Biochemist: The target is Binding partner of ACD11 1, from Mesangiospermae.

Target sequence: MSVTTVKVSNVSLSAPEQHVEGYFSFSGEIEYVEMRSGDESSKIAYVTFKDSQGADNALLLSDAKIDGQSVVIAAATDYQLPPAASDPQESAGGSRSALQKVFSKRLQRKQEILA

Starting nanobody, numbered sequentially along its chain: QVQLVESGGGLVQPGGSLRLSCAASGSIISDANMGWYRQAPGKQRELVAHITDGDSTGYADSVKGRFTISRDNAKNTVYLQMNSLKPEDTAVYYCNEKRLPFGGGRSRGSKFDDSWGQGTQVTVSS

Predicted structure:
């Protein structure tokens, strides 16, 4: 089974999802980015590509730094992509419409006046 | 309209160095994600290095420790410093700019608009 998601560890607490998204756009088309807590000084991003080629390309990156902080990229073989944005089970921690609570979606949607 | 013009390619001996430049017009590169790709004859284009609008960088394993991407916002130019060149680095090198499309606030999938230069040839002769 081909992996389509990479786990990006040691992401700066100050790095917005948009910076992660832009960084990995060079590897392939991105389906979804999920930010999670890491340790006290970092967070984790799960970047899901539309196909395994994007994930394979991301895994070939070396010396990855996002916002000045080195990150570790690994295959996320056990990651489950959350259901589509209308999933009501997100109410406790993520019912905010969308899993697309992420700033990249909201930033992009703030420019929605034209699409 | 965005135009990207690469320069600095040429013929060099193994172990040598070159610096590629990508001069942009019609776009301000400090707001964009910039990258270098290369394509050797008969092969697919591959990512070499990239630098985001926040100066985050990434490099392909094959160029690790030998290449450095940078940019000069005052000159609106992206650079690729290429050291310890090997015959396998022989390729046409392309500059790439990625921007979120107008209306890029859509929730599903990230899709960036790509702009490409015409490429510059790098030949490392053995």
């Amino acid at each position: 089974m081909s992996v389509t998601t990479v786990k990006v560890s040691n992401v700066s607490l100050s790095a917005p999802e948009q910076h992660v998204e832009g960084y990995f756009s060079f590897s392939g088309e991105i389906e979804y980015v999920e930010m999670r807590s890491g340790d006290e000084s970092s967070k984790i991003a799960y970047v899901t590509f539309k196909d395994s080629q994007g994930a394979d390309n991301a895994l070939l990156l070396s010396d990855a730094k996002i916002d000045g902080q080195s990150v570790v990229i690994a295959a996320a073989t056990d990651y489950q992509l959350p259901p589509a944005a209308s999933d009501p089970q997100e109410s406790a921690g993520g019912s905010r419409s969308a899993l697309q609570k992420v700033f990249s979606k909201r930033l992009q949607r703030k420019q929605e006046i034209l699409a | 309209q965005v135009q990207l013009v690469e320069s600095g390619g040429g013929l060099v001996q193994p172990g040598g160095s070159l610096r590629l430049s990508c001069a942009a017009s019609g776009s301000i590169i400090s707001d964009a994600n910039m990258g270098w790709y290369r394509q050797a004859p008969g092969k697919q284009r591959e990512l070499v290095a990239h630098i985001t609008d926040g100066d985050s960088t990434g490099y392909a394993d094959s160029v690790k420790g030998r290449f450095t991407i940078s940019r000069d916002n005052a000159k609106n130019t992206v650079y690729l410093q290429m050291n310890s060149l090997k015959p396998e680095d022989t390729a046409v090198y392309y500059c790439n700019e990625k921007r979120l499309p107008f209306g890029g606030g859509r929730s599903r999938g990230s899709k960036f608009d790509d702009s490409w230069g015409q490429g510059t040839q790098v030949t490392v002769s053995s």

Structural biologist: Every structure and outcome here is a computed prediction, not a measurement.

Biochemist: What happens with the binder swaps G35Y+K98T+S107N+F112Y?

Structural biologist: They are predicted to be strongly deleterious, leaving no reliable binding arrangement. In the starting design, binder G35 grazes target F26, K98 rests against target S25 and F26, and F112 lies on target E21, G22 and S25. Binder S107 has no steady contact. This step cannot single out a culprit.

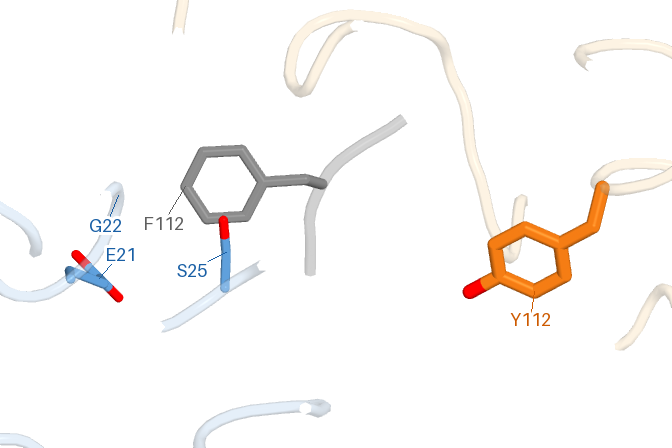
F112Y near target E21, G22 and S25, with the old side chain gray, the new one orange and target residues blue. Dashes in these pictures mark polar contacts in a single prediction; the text counts only contacts that most of the models share.

Biochemist: What about F112R, in CDR3?

Structural biologist: That is predicted to be deleterious. Arginine keeps target S25 but loses E21 and G22, and as the binder shifts, its D61 loses a backbone hydrogen bond to target L60. Despite new contacts elsewhere, a flat ring seems to cover this helix better than a flexible, charged chain.

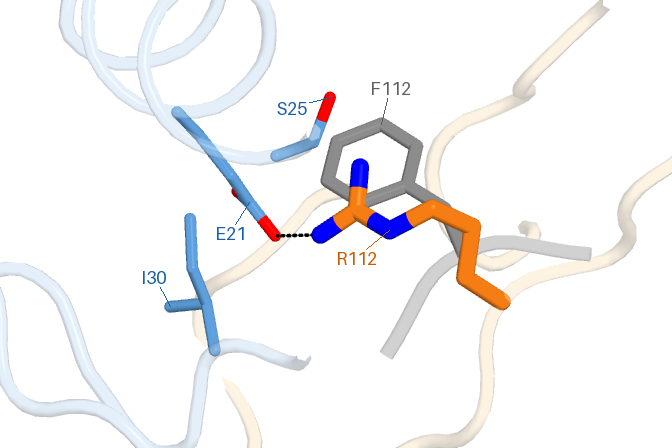
F112R with target E21, S25 and I30.

Biochemist: And M34I, in CDR1?

Structural biologist: It is predicted to be neutral, so the incumbent stays. Both hydrophobic side chains only brush target F26. The binder resettles, and its K64 gains a salt bridge to target D63, without net benefit.

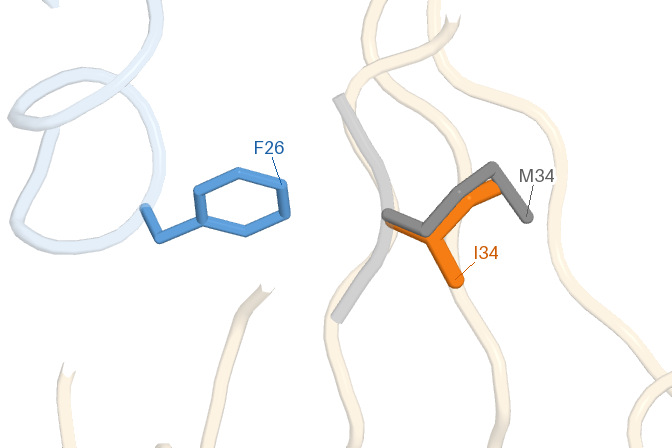
M34I with target F26.

Biochemist: How does G35P+G104Y+G105F+S110T fare?

Structural biologist: This step is predicted to be severely deleterious, and the complex becomes uncertain. Binder G104 and G105 have no steady contacts to lose, but S110 hydrogen-bonds to target E21 and the backbone of I30. Proline at 35 could also distort the binder's backbone.

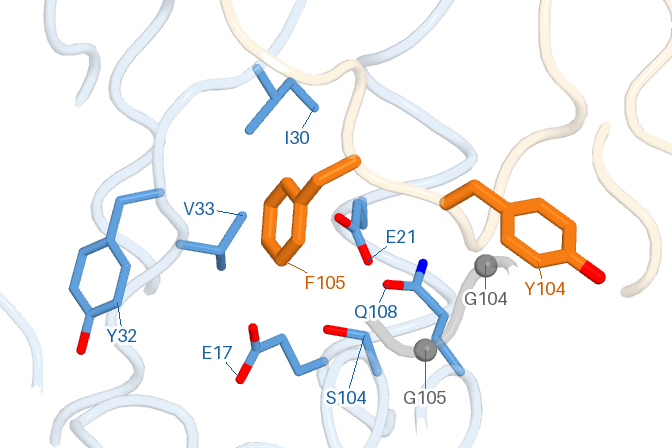
G104Y and G105F with target residues including E21, I30 and Y32.

Biochemist: Next is G35L+Y59E+S107R+S110H.

Structural biologist: The set is predicted to be strongly deleterious, with no dependable placement. It enlarges binder G35 beside target F26, replaces S110 at target E21, and puts a charge at Y59, whose backbone pairs with target S62. Any of these might contribute.

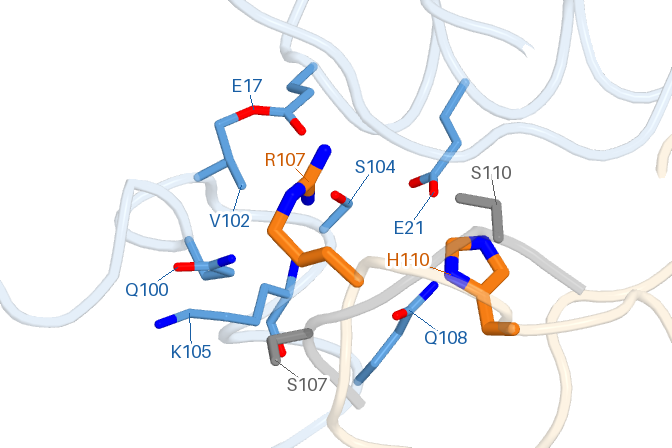
S107R and S110H with target residues including E17, E21 and K105.

Biochemist: What does G58L do in CDR2?

Structural biologist: Alone, it is predicted to be highly deleterious, and no convincing complex forms. The glycine lies near target Y23, L61 and S62, between binder T57 and Y59, which both hydrogen-bond to the target's backbone. I infer that this close approach leaves little room for a side chain.

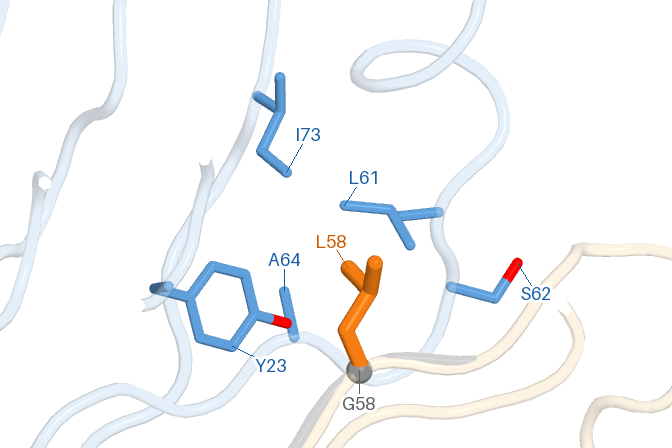
G58L with target residues including Y23, L61 and S62.

Biochemist: And G35R+G104W?

Structural biologist: The pair is predicted to be strongly deleterious, without a trustworthy pose. Binder G104 has no regular partner, whereas arginine at 35 brings bulk and charge close to target F26. That makes position 35 my suspect.

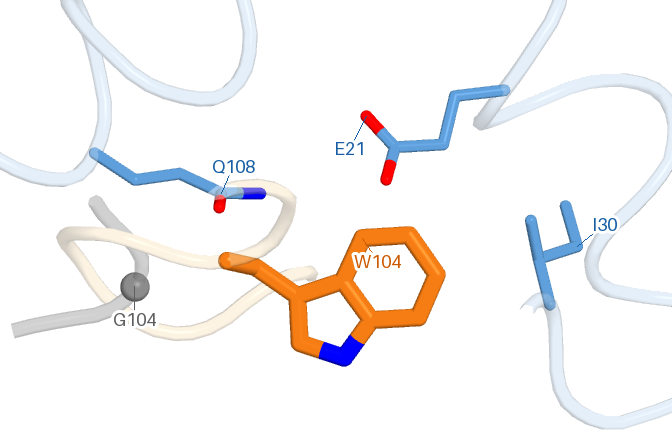
G104W with target E21, I30 and Q108.

Biochemist: How about G58A+S110G?

Structural biologist: These swaps are predicted to be severely deleterious, leaving the binder's position unresolved. Even a methyl group at 58 might crowd target Y23, L61 and S62. However, the serine hydroxyl near target E21 also disappears, so the cause is ambiguous.

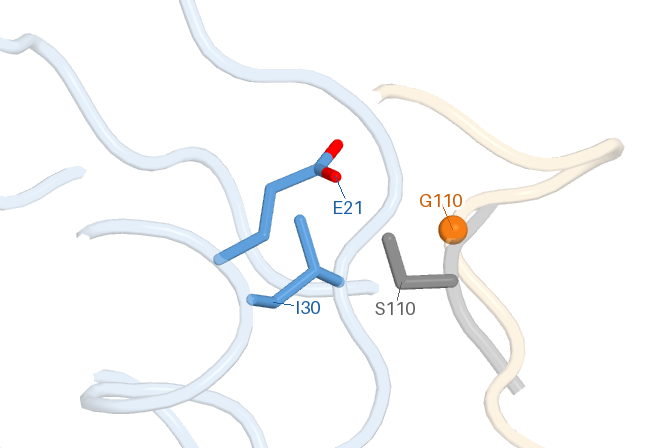
S110G with target E21 and I30.

Biochemist: What comes of G35S+F102V+G104A+F112S?

Structural biologist: Together they are predicted to be strongly deleterious, with no reliable complex. Binder F102 and G104 make no steady contacts. Losing the F112 ring from the target helix, or adding a side chain at 35, seems a likelier explanation.

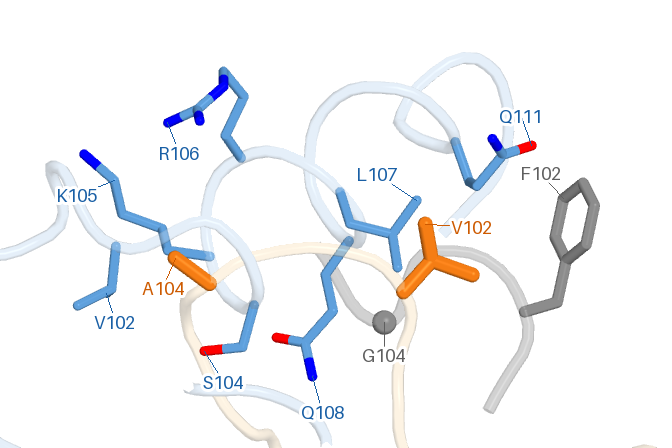
F102V and G104A with target residues including S104, K105 and Q108.

Biochemist: What about K98T by itself?

Structural biologist: It is predicted to be highly deleterious, enough to leave the pose uncertain. Lysine's long chain lies against target S25 and F26, and short, branched threonine probably cannot reproduce that fit. This swap could suffice to explain the first step.

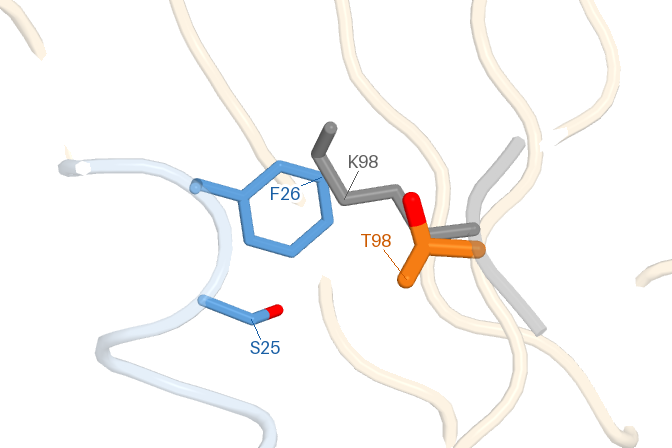
K98T with target S25 and F26.

Biochemist: And K98R?

Structural biologist: That too is predicted to be strongly deleterious, with no credible arrangement. Arginine keeps the charge but ends in a broader group. With threonine, this suggests that the space beside target S25 and F26 suits lysine's particular length and slenderness.

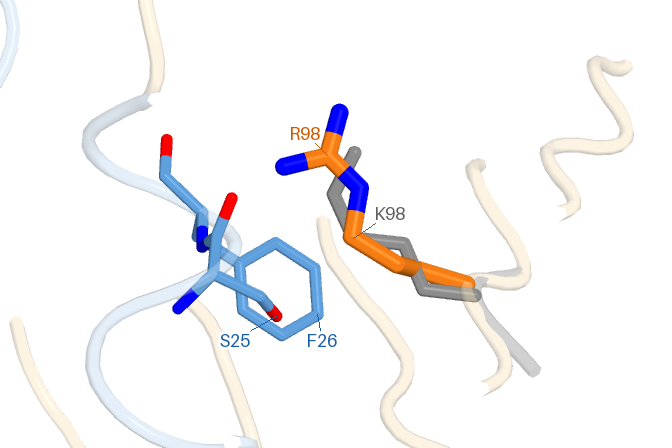
K98R with target S25 and F26.

Biochemist: Where does S56A+G104F lead?

Structural biologist: It is predicted to be deleterious. Alanine at binder 56 still touches target Y23, but loses I66 and the hydrogen bond to the backbone of D67. Neither residue at binder 104 holds a contact. The missing hydroxyl is a plausible cause, though it is not isolated and the pose moves.

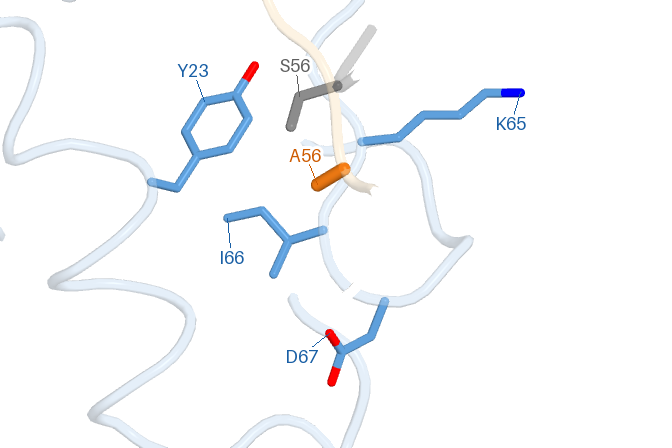
S56A with target Y23, K65, I66 and D67.

Biochemist: What about P101L, in CDR3?

Structural biologist: This swap is predicted to be beneficial, and the variant becomes the incumbent. Proline has no steady partner, while leucine meets target F103, a natural hydrophobic pairing. As the pose adjusts, binder L100 reaches target Q18, the G104 backbone bonds to target E21, and binder R106 meets target Y32. Releasing proline's backbone constraint may help.

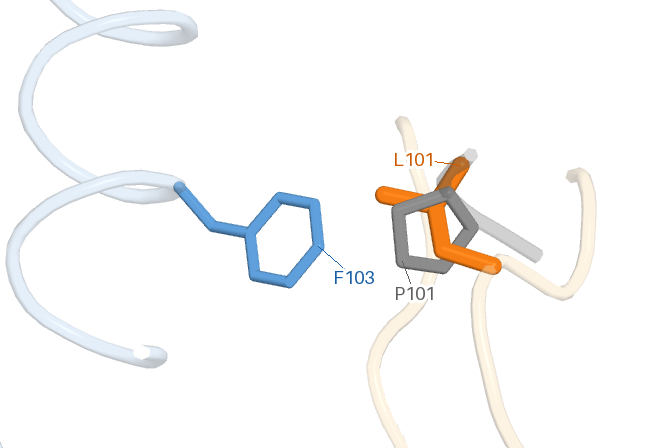
P101L with target F103.

Biochemist: From there, how does L101I+R106F+R108Y+G109D do?

Structural biologist: The combination is predicted to be deleterious. Isoleucine loses target F103. Binder 106 gives up its salt bridge to target E31 and its hold around Y32 and P82, while binder 108 trades target R96 for A84. Binder D109 gains salt bridges to target K50 and R106 but approaches the like-charged E29. The losses apparently outweigh the gains.

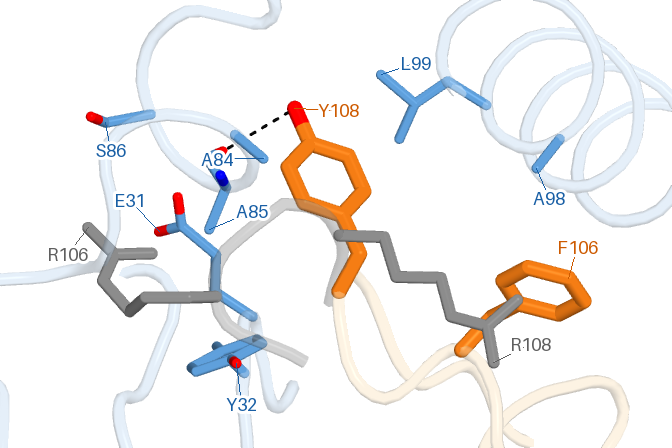
R108Y and R106F with target residues including E31, Y32 and A84.

Biochemist: And N33L+L100R+G105S+S110G?

Structural biologist: This step is predicted to be beneficial, and all its swaps carry forward. Binder L33 keeps asparagine's contacts with target G22 and F26, offering a more hydrophobic surface. R100 stays against target Q18, adding a hydrogen bond to its backbone and a salt bridge to E21. S105 has no steady contact, and G110 bonds to target E21 through its backbone but loses I30. No swap can claim the credit, although tolerance of S110G here points toward G58A in that earlier pair.

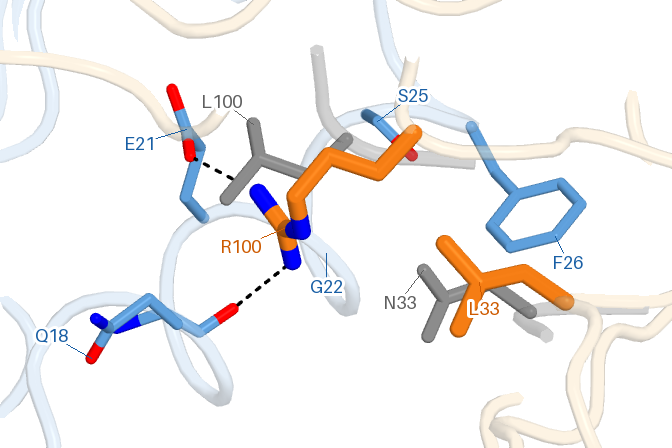
L100R and N33L with target Q18, E21, G22, S25 and F26.

Biochemist: What does G35M do?

Structural biologist: It is predicted to be strongly deleterious. Where glycine skims target F26, methionine contacts S25, and the binder sits in a different pose. Every replacement at 35 accompanies a large drop, and this one stands alone, suggesting that the fit needs that space left open.

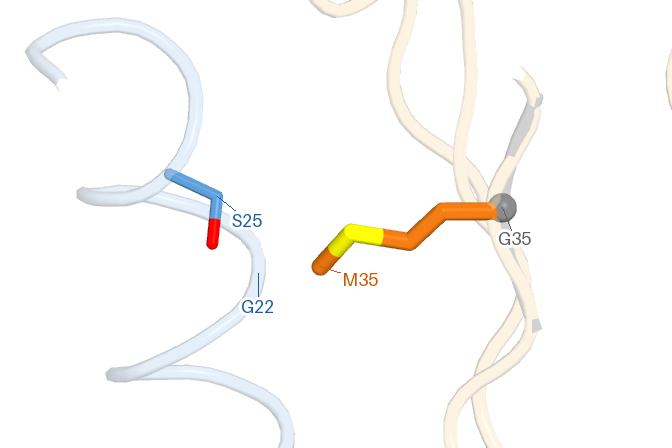
G35M with target G22 and S25.

Biochemist: How about G104Y+R106T?

Structural biologist: The pair is predicted to be beneficial, giving a new incumbent. Binder 104 loses its backbone bond to target E21, binder 106 leaves target Y32 and Q89, and neither new residue finds a steady partner. These local changes do not explain the gain. It may come from the shifted pose, in which binder T52 reaches target F26 and D53 reaches target H19.

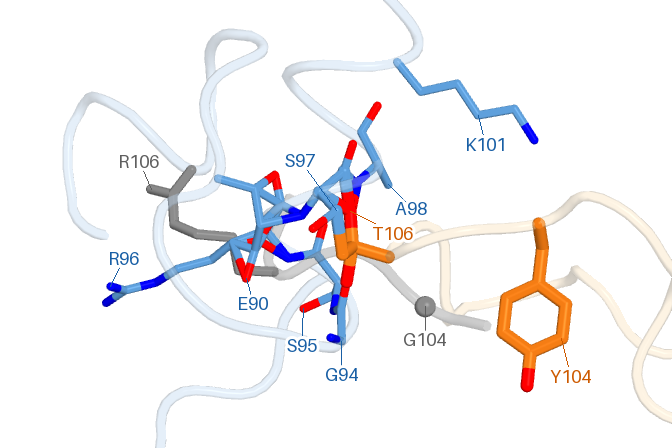
R106T and G104Y with target residues including G94, S95 and R96.

Biochemist: And G109R?

Structural biologist: That is predicted to be deleterious. Like glycine, arginine only skirts target E21 and I30, gaining no salt bridge. The binder shifts, and although its F112 regains target G22, T52 loses target F26, D53 loses target H19, and S56 loses a hydrogen bond to target D67. The CDR3 change seems to cost contacts in CDR2.

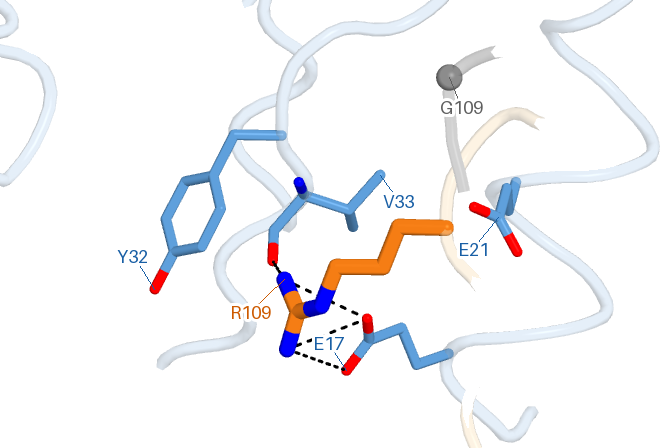
G109R with target E17, E21, Y32 and V33.

Biochemist: Which design comes out best overall?

Structural biologist: The one carrying N33L+L100R+P101L+G104Y+G105S+R106T+S110G. It is predicted to be far better than the start, with a confidently modelled interface.

Its sequence is: QVQLVESGGGLVQPGGSLRLSCAASGSIISDALMGWYRQAPGKQRELVAHITDGDSTGYADSVKGRFTISRDNAKNTVYLQMNSLKPEDTAVYYCNEKRRLFGYSTSRGGKFDDSWGQGTQVTVSS

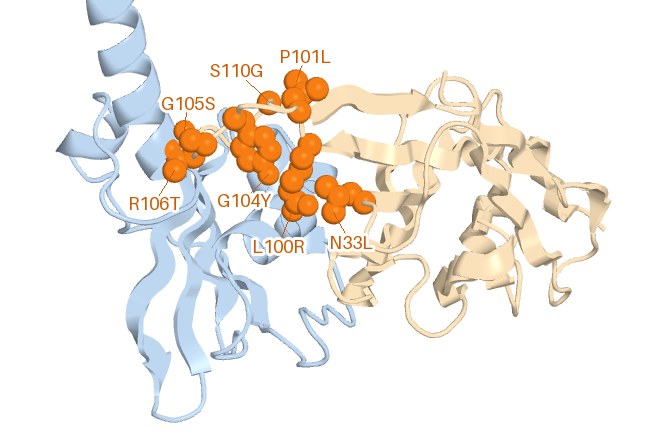
The final complex, with the target pale blue, the binder pale orange and side chains that differ from the start as orange spheres.

Biochemist: So what does this target want from a binder?

Structural biologist: The predictions favor a close fit around target Y23 and F26. Binder L33, Y37, L47, H50 and T52 supply nonpolar and aromatic surfaces there, with Y37 and H50 also hydrogen-bonding to the target's backbone. They favor slender lysine at binder 98 against target S25 and F26, and phenylalanine at 112 against target E21 and S25.

Along the target stretch from L60 to D67, binder T57, Y59 and D61 provide backbone pairing, and a small hydroxyl side chain appears useful at 56. Arginine at binder 100 suits target Q18, although its salt bridge to E21 does not persist in the final model. Leucine is preferred to proline at binder 101, though its contact with target F103 also fades.

The predictions argue against side chains at binder 35 and 58, threonine or arginine at 98, and arginine at 109 or 112. The middle of CDR3 accepts more change, apparently provided that the fit around target Y23 and F26 survives.